# Refining a minibinder against a Bacillus acetyltransferase

A tyrosine on an exposed β-strand marks the binding site on this target, a GNAT family N-acetyltransferase from Bacillus. All structures and outcomes here are computed rather than measured, with each replacement judged by its predicted interface.

Target sequence: MFSYDVTNELTLASLQLDDADTLLELIQENQAHLGEWLPWVHHCKSIEDVKTFIQSTQTIYNEQKGLEAGIKLNDQLIGVFRLTFNQKIGNIGYWIRQDVQGRGIVTTIVKYMTETFSSKVDDFLSRRSCSK

Starting binder: MIELDSKDFRAGPLTARAYLLRLDDGRWIIRIKANGRTVMLINPFAANVPARADEDSEATRASLRELMVETAEAMERNPEGLQRYVENQ

The binder's fourth strand pairs with target Gly90 and Ile92, and the following loop passes target Tyr94. Its first helix lies along the target helix spanning Thr107 to Glu115, while its second sets Tyr85 among mostly hydrophobic side chains. Residues below are the binder's unless marked as the target's.

## Candidate 1

N43Q, F45L and A47G alter the fourth strand's end and the following loop. Asn43 pairs with the backbone of target Ile92, while Phe45 and Ala47 only graze target Tyr94 and nearby residues.

This candidate is a better predicted binder and becomes the running best. Gln43 and Leu45 form backbone hydrogen bonds with target Tyr94, replacing that of Ala46, and Leu45 also packs against it. Extended strand pairing probably helps, though no replacement is isolated.

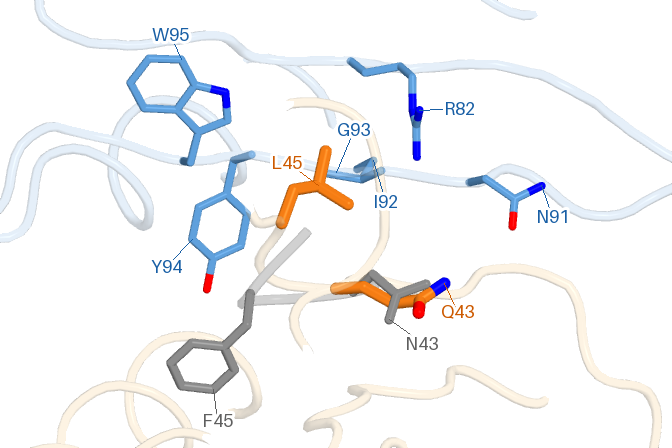
N43Q and F45L beside target Ile92 and Tyr94, with old side chains gray, new ones orange and target residues blue. These views use one predicted model apiece and draw its polar contacts as dashes; the discussion ignores those that don't recur across predictions.

## Candidate 2

W28Y, L64F and A74V come together. Trp28 has no lasting target contact; on the first helix, Leu64 brushes target Tyr94 and Ala74 rests on target Thr114.

Binding is predicted to weaken greatly. The binder shifts, Val74 meets target Lys111, and Asn78 leaves target Glu115. The contacts do not reveal which replacement is responsible.

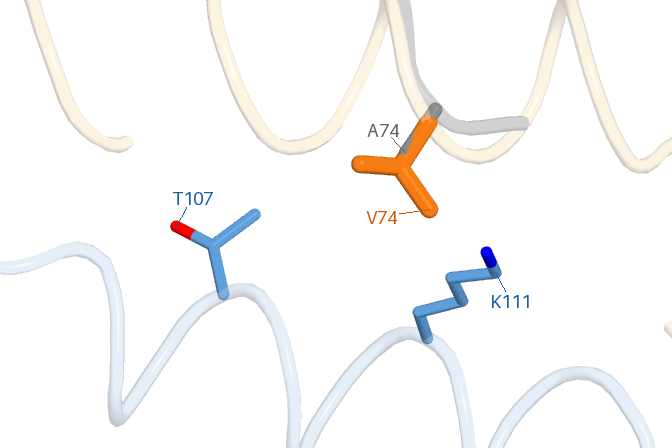
A74V near target Thr107 and Lys111, with the old binder overlaid on the new pose.

## Candidate 3

The replacements are T38I, L45F, T71I and Y85I. Thr38, Leu45 and Thr71 touch target Ile89, Tyr94 and Val110, respectively. Tyr85 fills a pocket lined by target Phe85, Phe117, Val121 and Leu125, and hydrogen-bonds to the neighbouring loop's backbone.

The candidate underperforms in silico. In a shifted pose, Ile85 hardly reaches target Val121, suggesting that a short, branched side chain leaves the pocket underfilled.

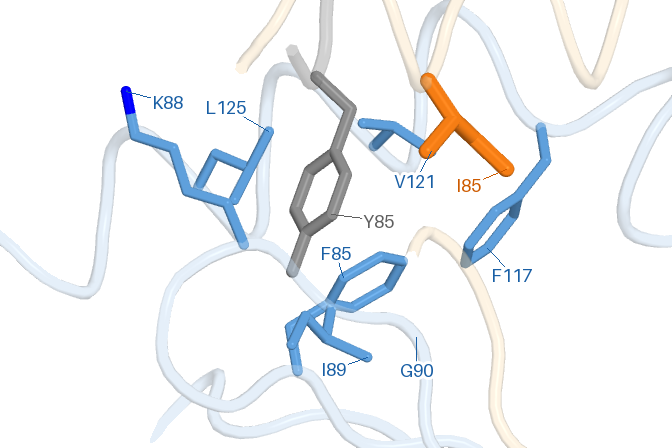
Y85I among target Phe85, Phe117, Val121 and Leu125.

## Candidate 4

T38G, G81A and Q89K change Thr38, against target Ile89; Gly81, close to target Phe117; and terminal Gln89, hydrogen-bonded to the backbone of target Lys88.

These are expected to reduce affinity sharply. No reliable pose emerges. Glycine may loosen the pairing strand, and the new lysine may repel target Lys88.

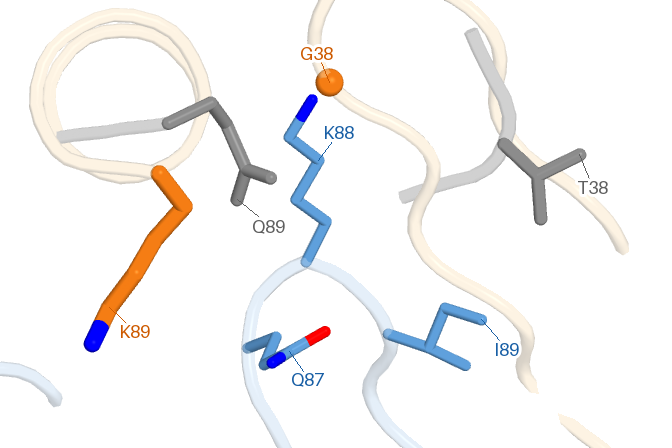
Q89K and T38G near target Lys88 and Ile89.

## Candidate 5

Next come L41D, P44A and M75I. On the strand, Leu41 and Pro44 lean on target Ile89 and Tyr94; on the first helix, Met75 meets target Thr114.

The result is a much poorer predicted binder. Asp41 keeps the backbone pairing but loses the packing, Ala44 only skims target Tyr94, and the pose moves. Ile75 retains its contact, though its branching may strain the helix.

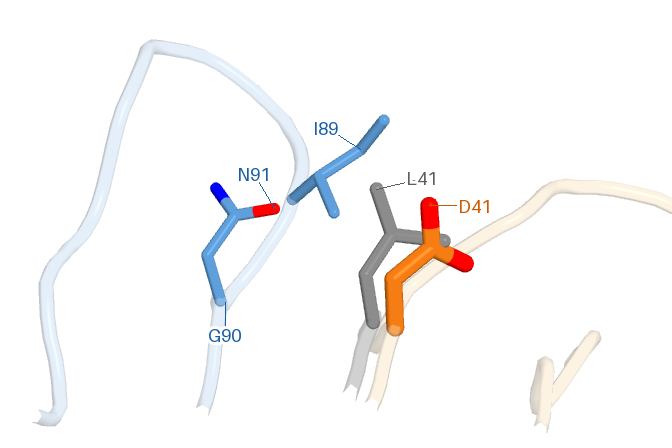
L41D beside target Ile89, Gly90 and Asn91.

## Candidate 6

Q43Y, D54Y and L67M replace the strand-pairing Gln43, a loop aspartate near target Gly35, and the first helix's Leu67, nestled against target Tyr94, Thr107 and Val110.

The candidate underperforms badly in silico. Tyr43 loses the backbone bond to target Tyr94, and Met67 trades target Thr107 and Val110 for target Val106. Both strand and helix seem less well seated.

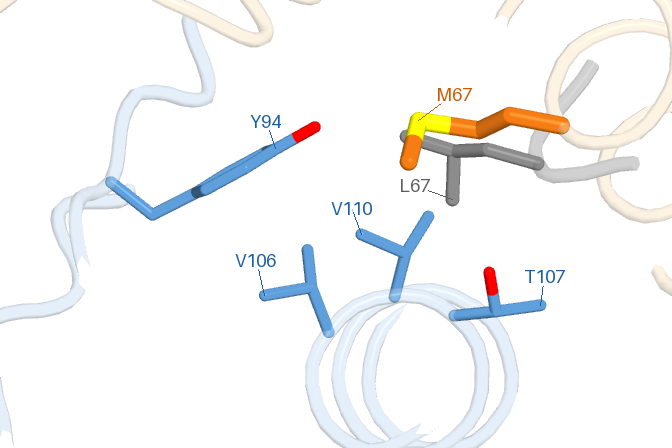
L67M among target Tyr94, Val106, Thr107 and Val110.

## Candidate 7

This candidate combines L41A, Q43N, N48T and D54E. Leu41 and Gln43 pair with the target strand, loop residue Asn48 touches target Trp40 and Phe53, and Asp54 is peripheral.

Predicted binding weakens substantially. Thr48 finds target Trp95, Ile96 and Gln101, but Ala41 no longer covers target Ile89 and Asn43 lacks the bond to target Tyr94. Shortened pairing is again a plausible cost.

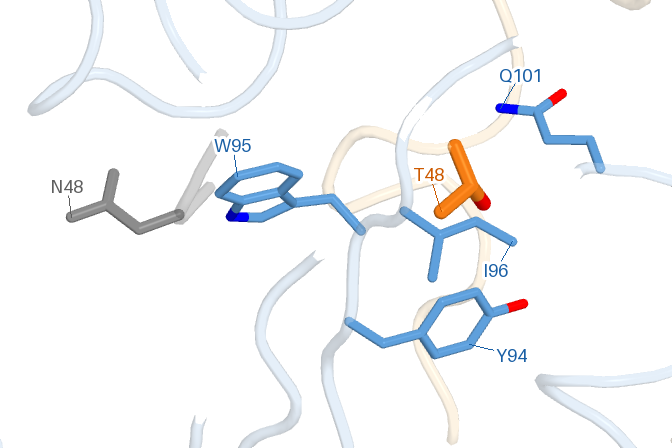
N48T near target Trp95, Ile96 and Gln101, with the old binder overlaid on the new pose.

## Candidate 8

Of the positions changed by R52H, D54W, M75L and L82Y, only Met75 makes firm contact, with target Thr114. The others graze the target.

Affinity is expected to fall steeply. None of the new residues holds a contact, and the binder shifts. Losing methionine's reach may unsettle the end of the first helix.

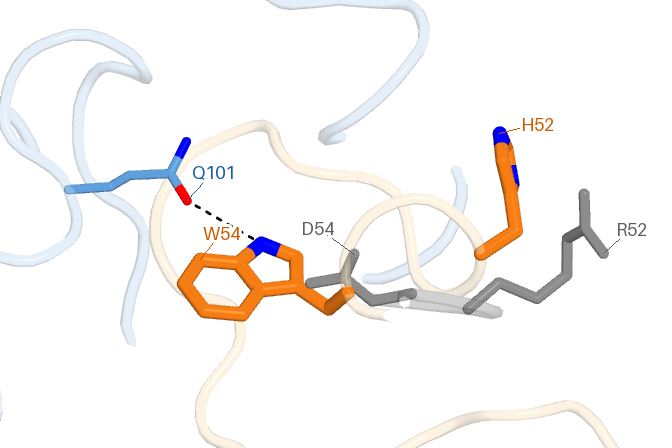
D54W and R52H with target Gln101, the old binder overlaid on the new pose.

## Candidate 9

L45A, E70Q, Q83E and Y85F are tried together. Leu45 holds target Tyr94, Glu70 forms a salt bridge with target Lys111, Gln83 has no regular partner, and Tyr85 occupies the pocket.

Predicted binding is essentially unchanged, and the running best stays. The pose shifts, losing the salt bridge and the backbone bond at position 45. Phe85 keeps the pocket packing without tyrosine's hydrogen bonds, suggesting that the ring matters more than the hydroxyl.

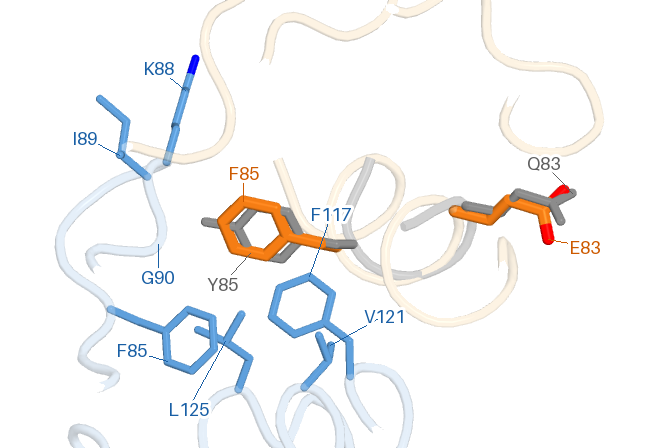
Y85F and Q83E with target Phe85, Lys88, Phe117 and Leu125.

## Candidate 10

L41E, Q43D, E70Q and Y85R alter the strand-pairing Leu41 and Gln43, the salt-bridging Glu70 and the pocket tyrosine.

This is a far poorer predicted binder, with no dependable placement on the target. Burying arginine's charge in a hydrophobic pocket is one likely penalty.

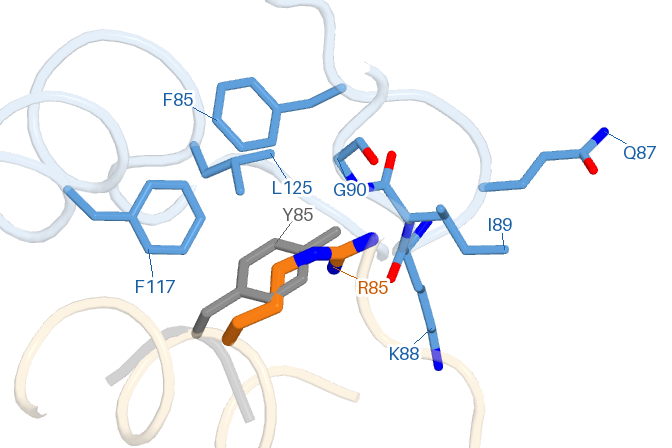
Y85R near target Phe85, Phe117 and Leu125, overlaid on the earlier design's pose.

## Candidate 11

The replacements are E70D, M75I and L82M. Glu70 contacts target Thr107 and Lys111, Met75 contacts target Thr114, and Leu82 brushes target Phe117.

In silico, the candidate underperforms by a wide margin. Asp70 packs without a salt bridge, and the shifted Tyr85 loses packing with target Ile89. Every replacement of Met75 has accompanied a shift and a large loss, which casts suspicion on Ile75.

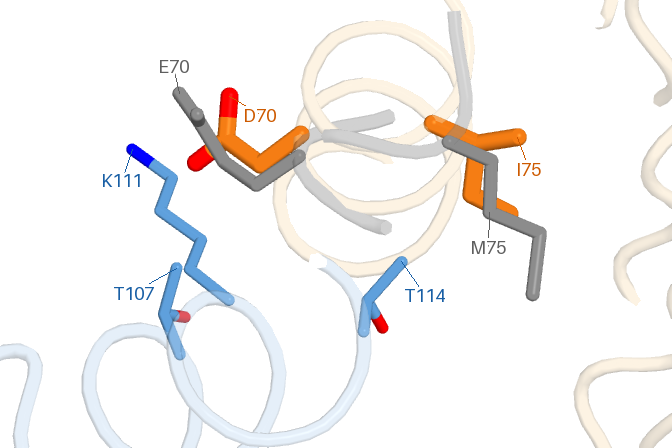
E70D and M75I along target Thr107, Lys111 and Thr114.

## Candidate 12

A46T, P50I, E66Q and L67R mostly change residues with little or no contact. The exception is Leu67, packed against target Tyr94, Thr107 and Val110.

The set is predicted to weaken binding severely, and the pose is uncertain. Arginine probably suits leucine's largely nonpolar seat poorly.

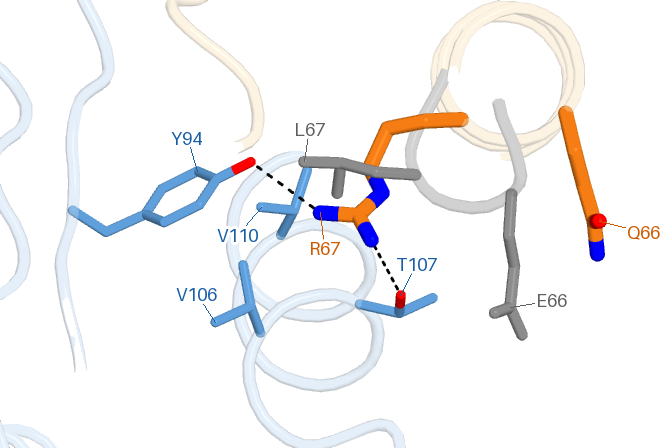
L67R and E66Q near target Tyr94, Thr107 and Val110.

## Candidate 13

Q43Y, R52K, R84W and Y85M replace the pairing Gln43, the peripheral Arg52, the pocket tyrosine, and Arg84, which forms a salt bridge with target Asp122.

Expected affinity drops greatly. The pose shifts and Trp84 reaches target Val121 and Leu125, but Met85 retains only target Phe85 and Phe117, and Tyr43 again misses target Tyr94. Incomplete pocket filling and pairing could both contribute.

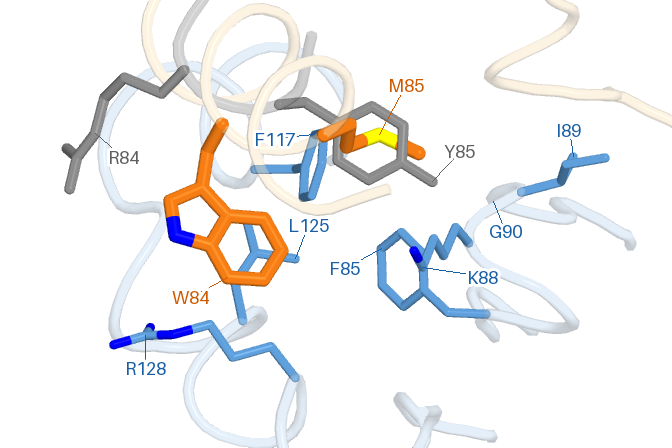
Y85M and R84W near target Phe85, Phe117 and Leu125.

## Candidate 14

M40H, I42Y and P44M remodel one face of the strand, where Met40, Ile42 and Pro44 meet target Phe117, Ile92 and Tyr94, respectively.

A much poorer predicted binder results, without a trustworthy pose. This face may have little room for bulkier or more polar side chains.

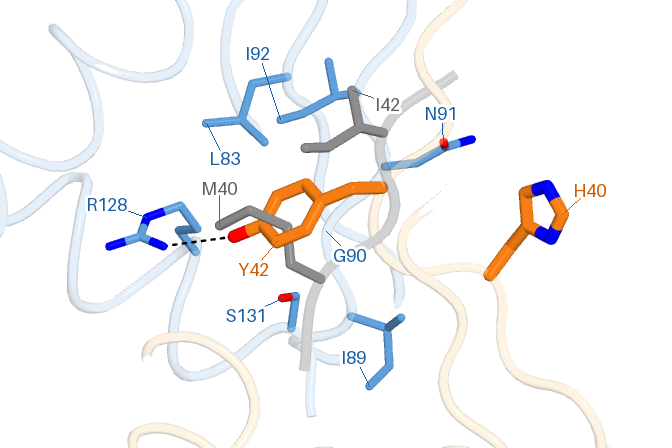
I42Y and M40H beside target Gly90, Asn91 and Ile92.

## Candidate 15

L45M, A46S and N48D all fall in the loop. Leu45 pairs with target Tyr94, Ala46 skims target Leu34, and Asn48 touches target Trp40 and Phe53.

They are expected to reduce affinity. In a shifted pose, Ser46 hydrogen-bonds to target His33 and Gln101, and Asp48 to the target backbone from Ile105 to Thr107. Met45 loses its backbone bond. The new polar contacts may not repay the cost of rearranging and shedding water.

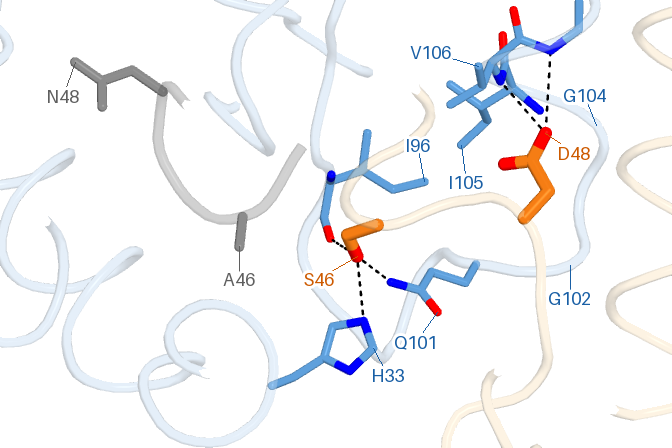
N48D and A46S near target His33, Gln101 and Ile105, with the old binder overlaid on the new pose.

## Candidate 16

L41E, P44A and L67I change Leu41, on target Ile89, along with Pro44 and Leu67, both against target Tyr94.

The candidate performs about equally in silico and is not carried forward. Glu41 preserves backbone pairing, Ala44 packs against target Tyr94, and Ile67 holds target Thr107 and Val110. Those contacts apparently suffice, pointing to Asp41 or Ile75 as candidate 5's likelier problem.

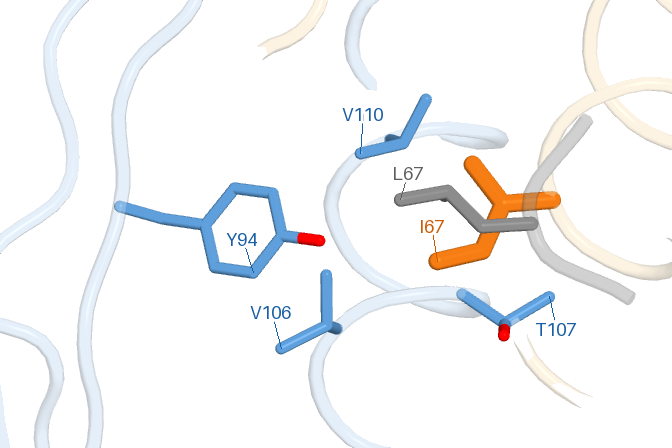
L67I among target Tyr94, Thr107 and Val110.

## Candidate 17

I2L, L64F, A74V and R84L are combined. Ile2 has no stable contact, Leu64 grazes target Tyr94, Ala74 touches target Thr114, and Arg84 pairs with target Asp122.

Binding is predicted to strengthen, making this the running best. Val74 spans target Lys111, Thr114 and Glu115, while Leu84 exchanges the salt bridge for packing against target Val121. Added nonpolar contact may explain the gain. L64F and A74V also appear in candidate 2, so that loss may reflect W28Y or the absence of their partners here.

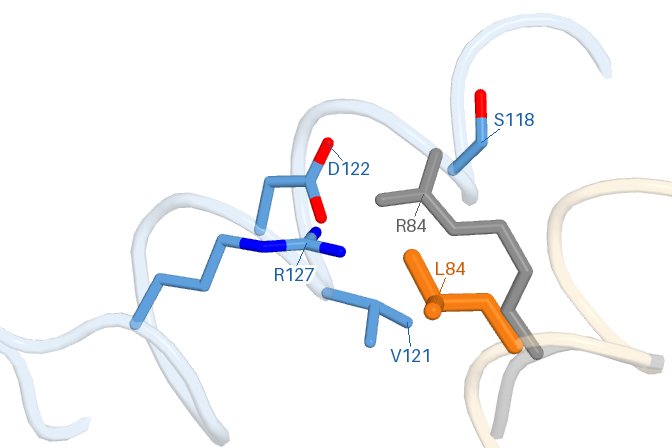
R84L beside target Val121 and Asp122.

## Candidate 18

D25E, T38S, E70Q and V74I modify the new running best. Asp25 brushes target Trp37, Thr38 rests on target Ile89, and Glu70 and Val74 grip the target helix.

The candidate underperforms heavily in silico. Ile74 keeps valine's contacts, Ser38 scarcely reaches target Ile89, and Gln70 loses target Thr107 and the salt bridge. Since candidate 9 tolerates E70Q, reduced packing at position 38 may contribute.

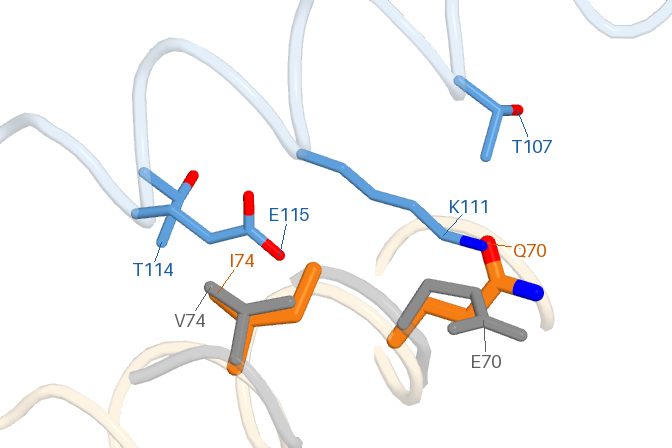
V74I and E70Q along target Thr107, Lys111, Thr114 and Glu115.

## What this target wants

Candidate 17 is the best overall, carrying I2L, N43Q, F45L, A47G, L64F, A74V and R84L. It is a far better predicted binder than the start, with a confidently modelled interface.

Final binder: MLELDSKDFRAGPLTARAYLLRLDDGRWIIRIKANGRTVMLIQPLAGNVPARADEDSEATRASFRELMVETAEVMERNPEGLQLYVENQ

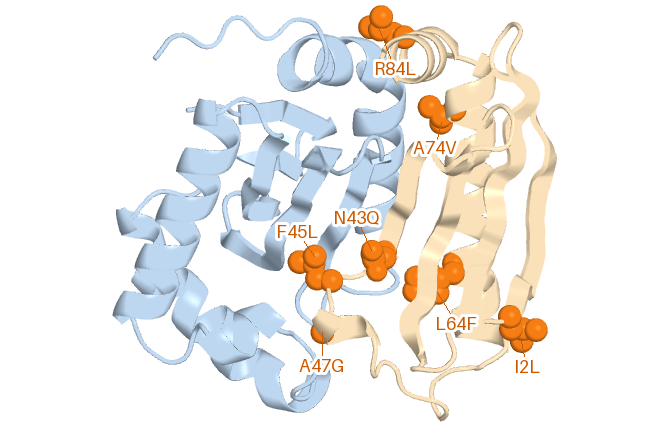
The final complex, with target pale blue, binder pale orange and side chains that differ from the start as orange spheres.

The predictions favor a strand paired along target Gly90, Ile92 and Tyr94, with Gln43 and Leu45 extending the pairing and Thr38, Met40 and Ile42 supplying packing. Against the target helix, they favor leucine or isoleucine at binder position 67, valine at 74 together with leucine at 84, and methionine at 75. The pocket appears to want an aromatic ring at binder position 85, while individual salt bridges can be dispensable.

They disfavor arginine at 67 or 85, nonaromatic residues in the pocket, a trimmed side chain at 38, and extra bulk on the strand's packing face. Because replacements always come in groups, each preference remains an inference.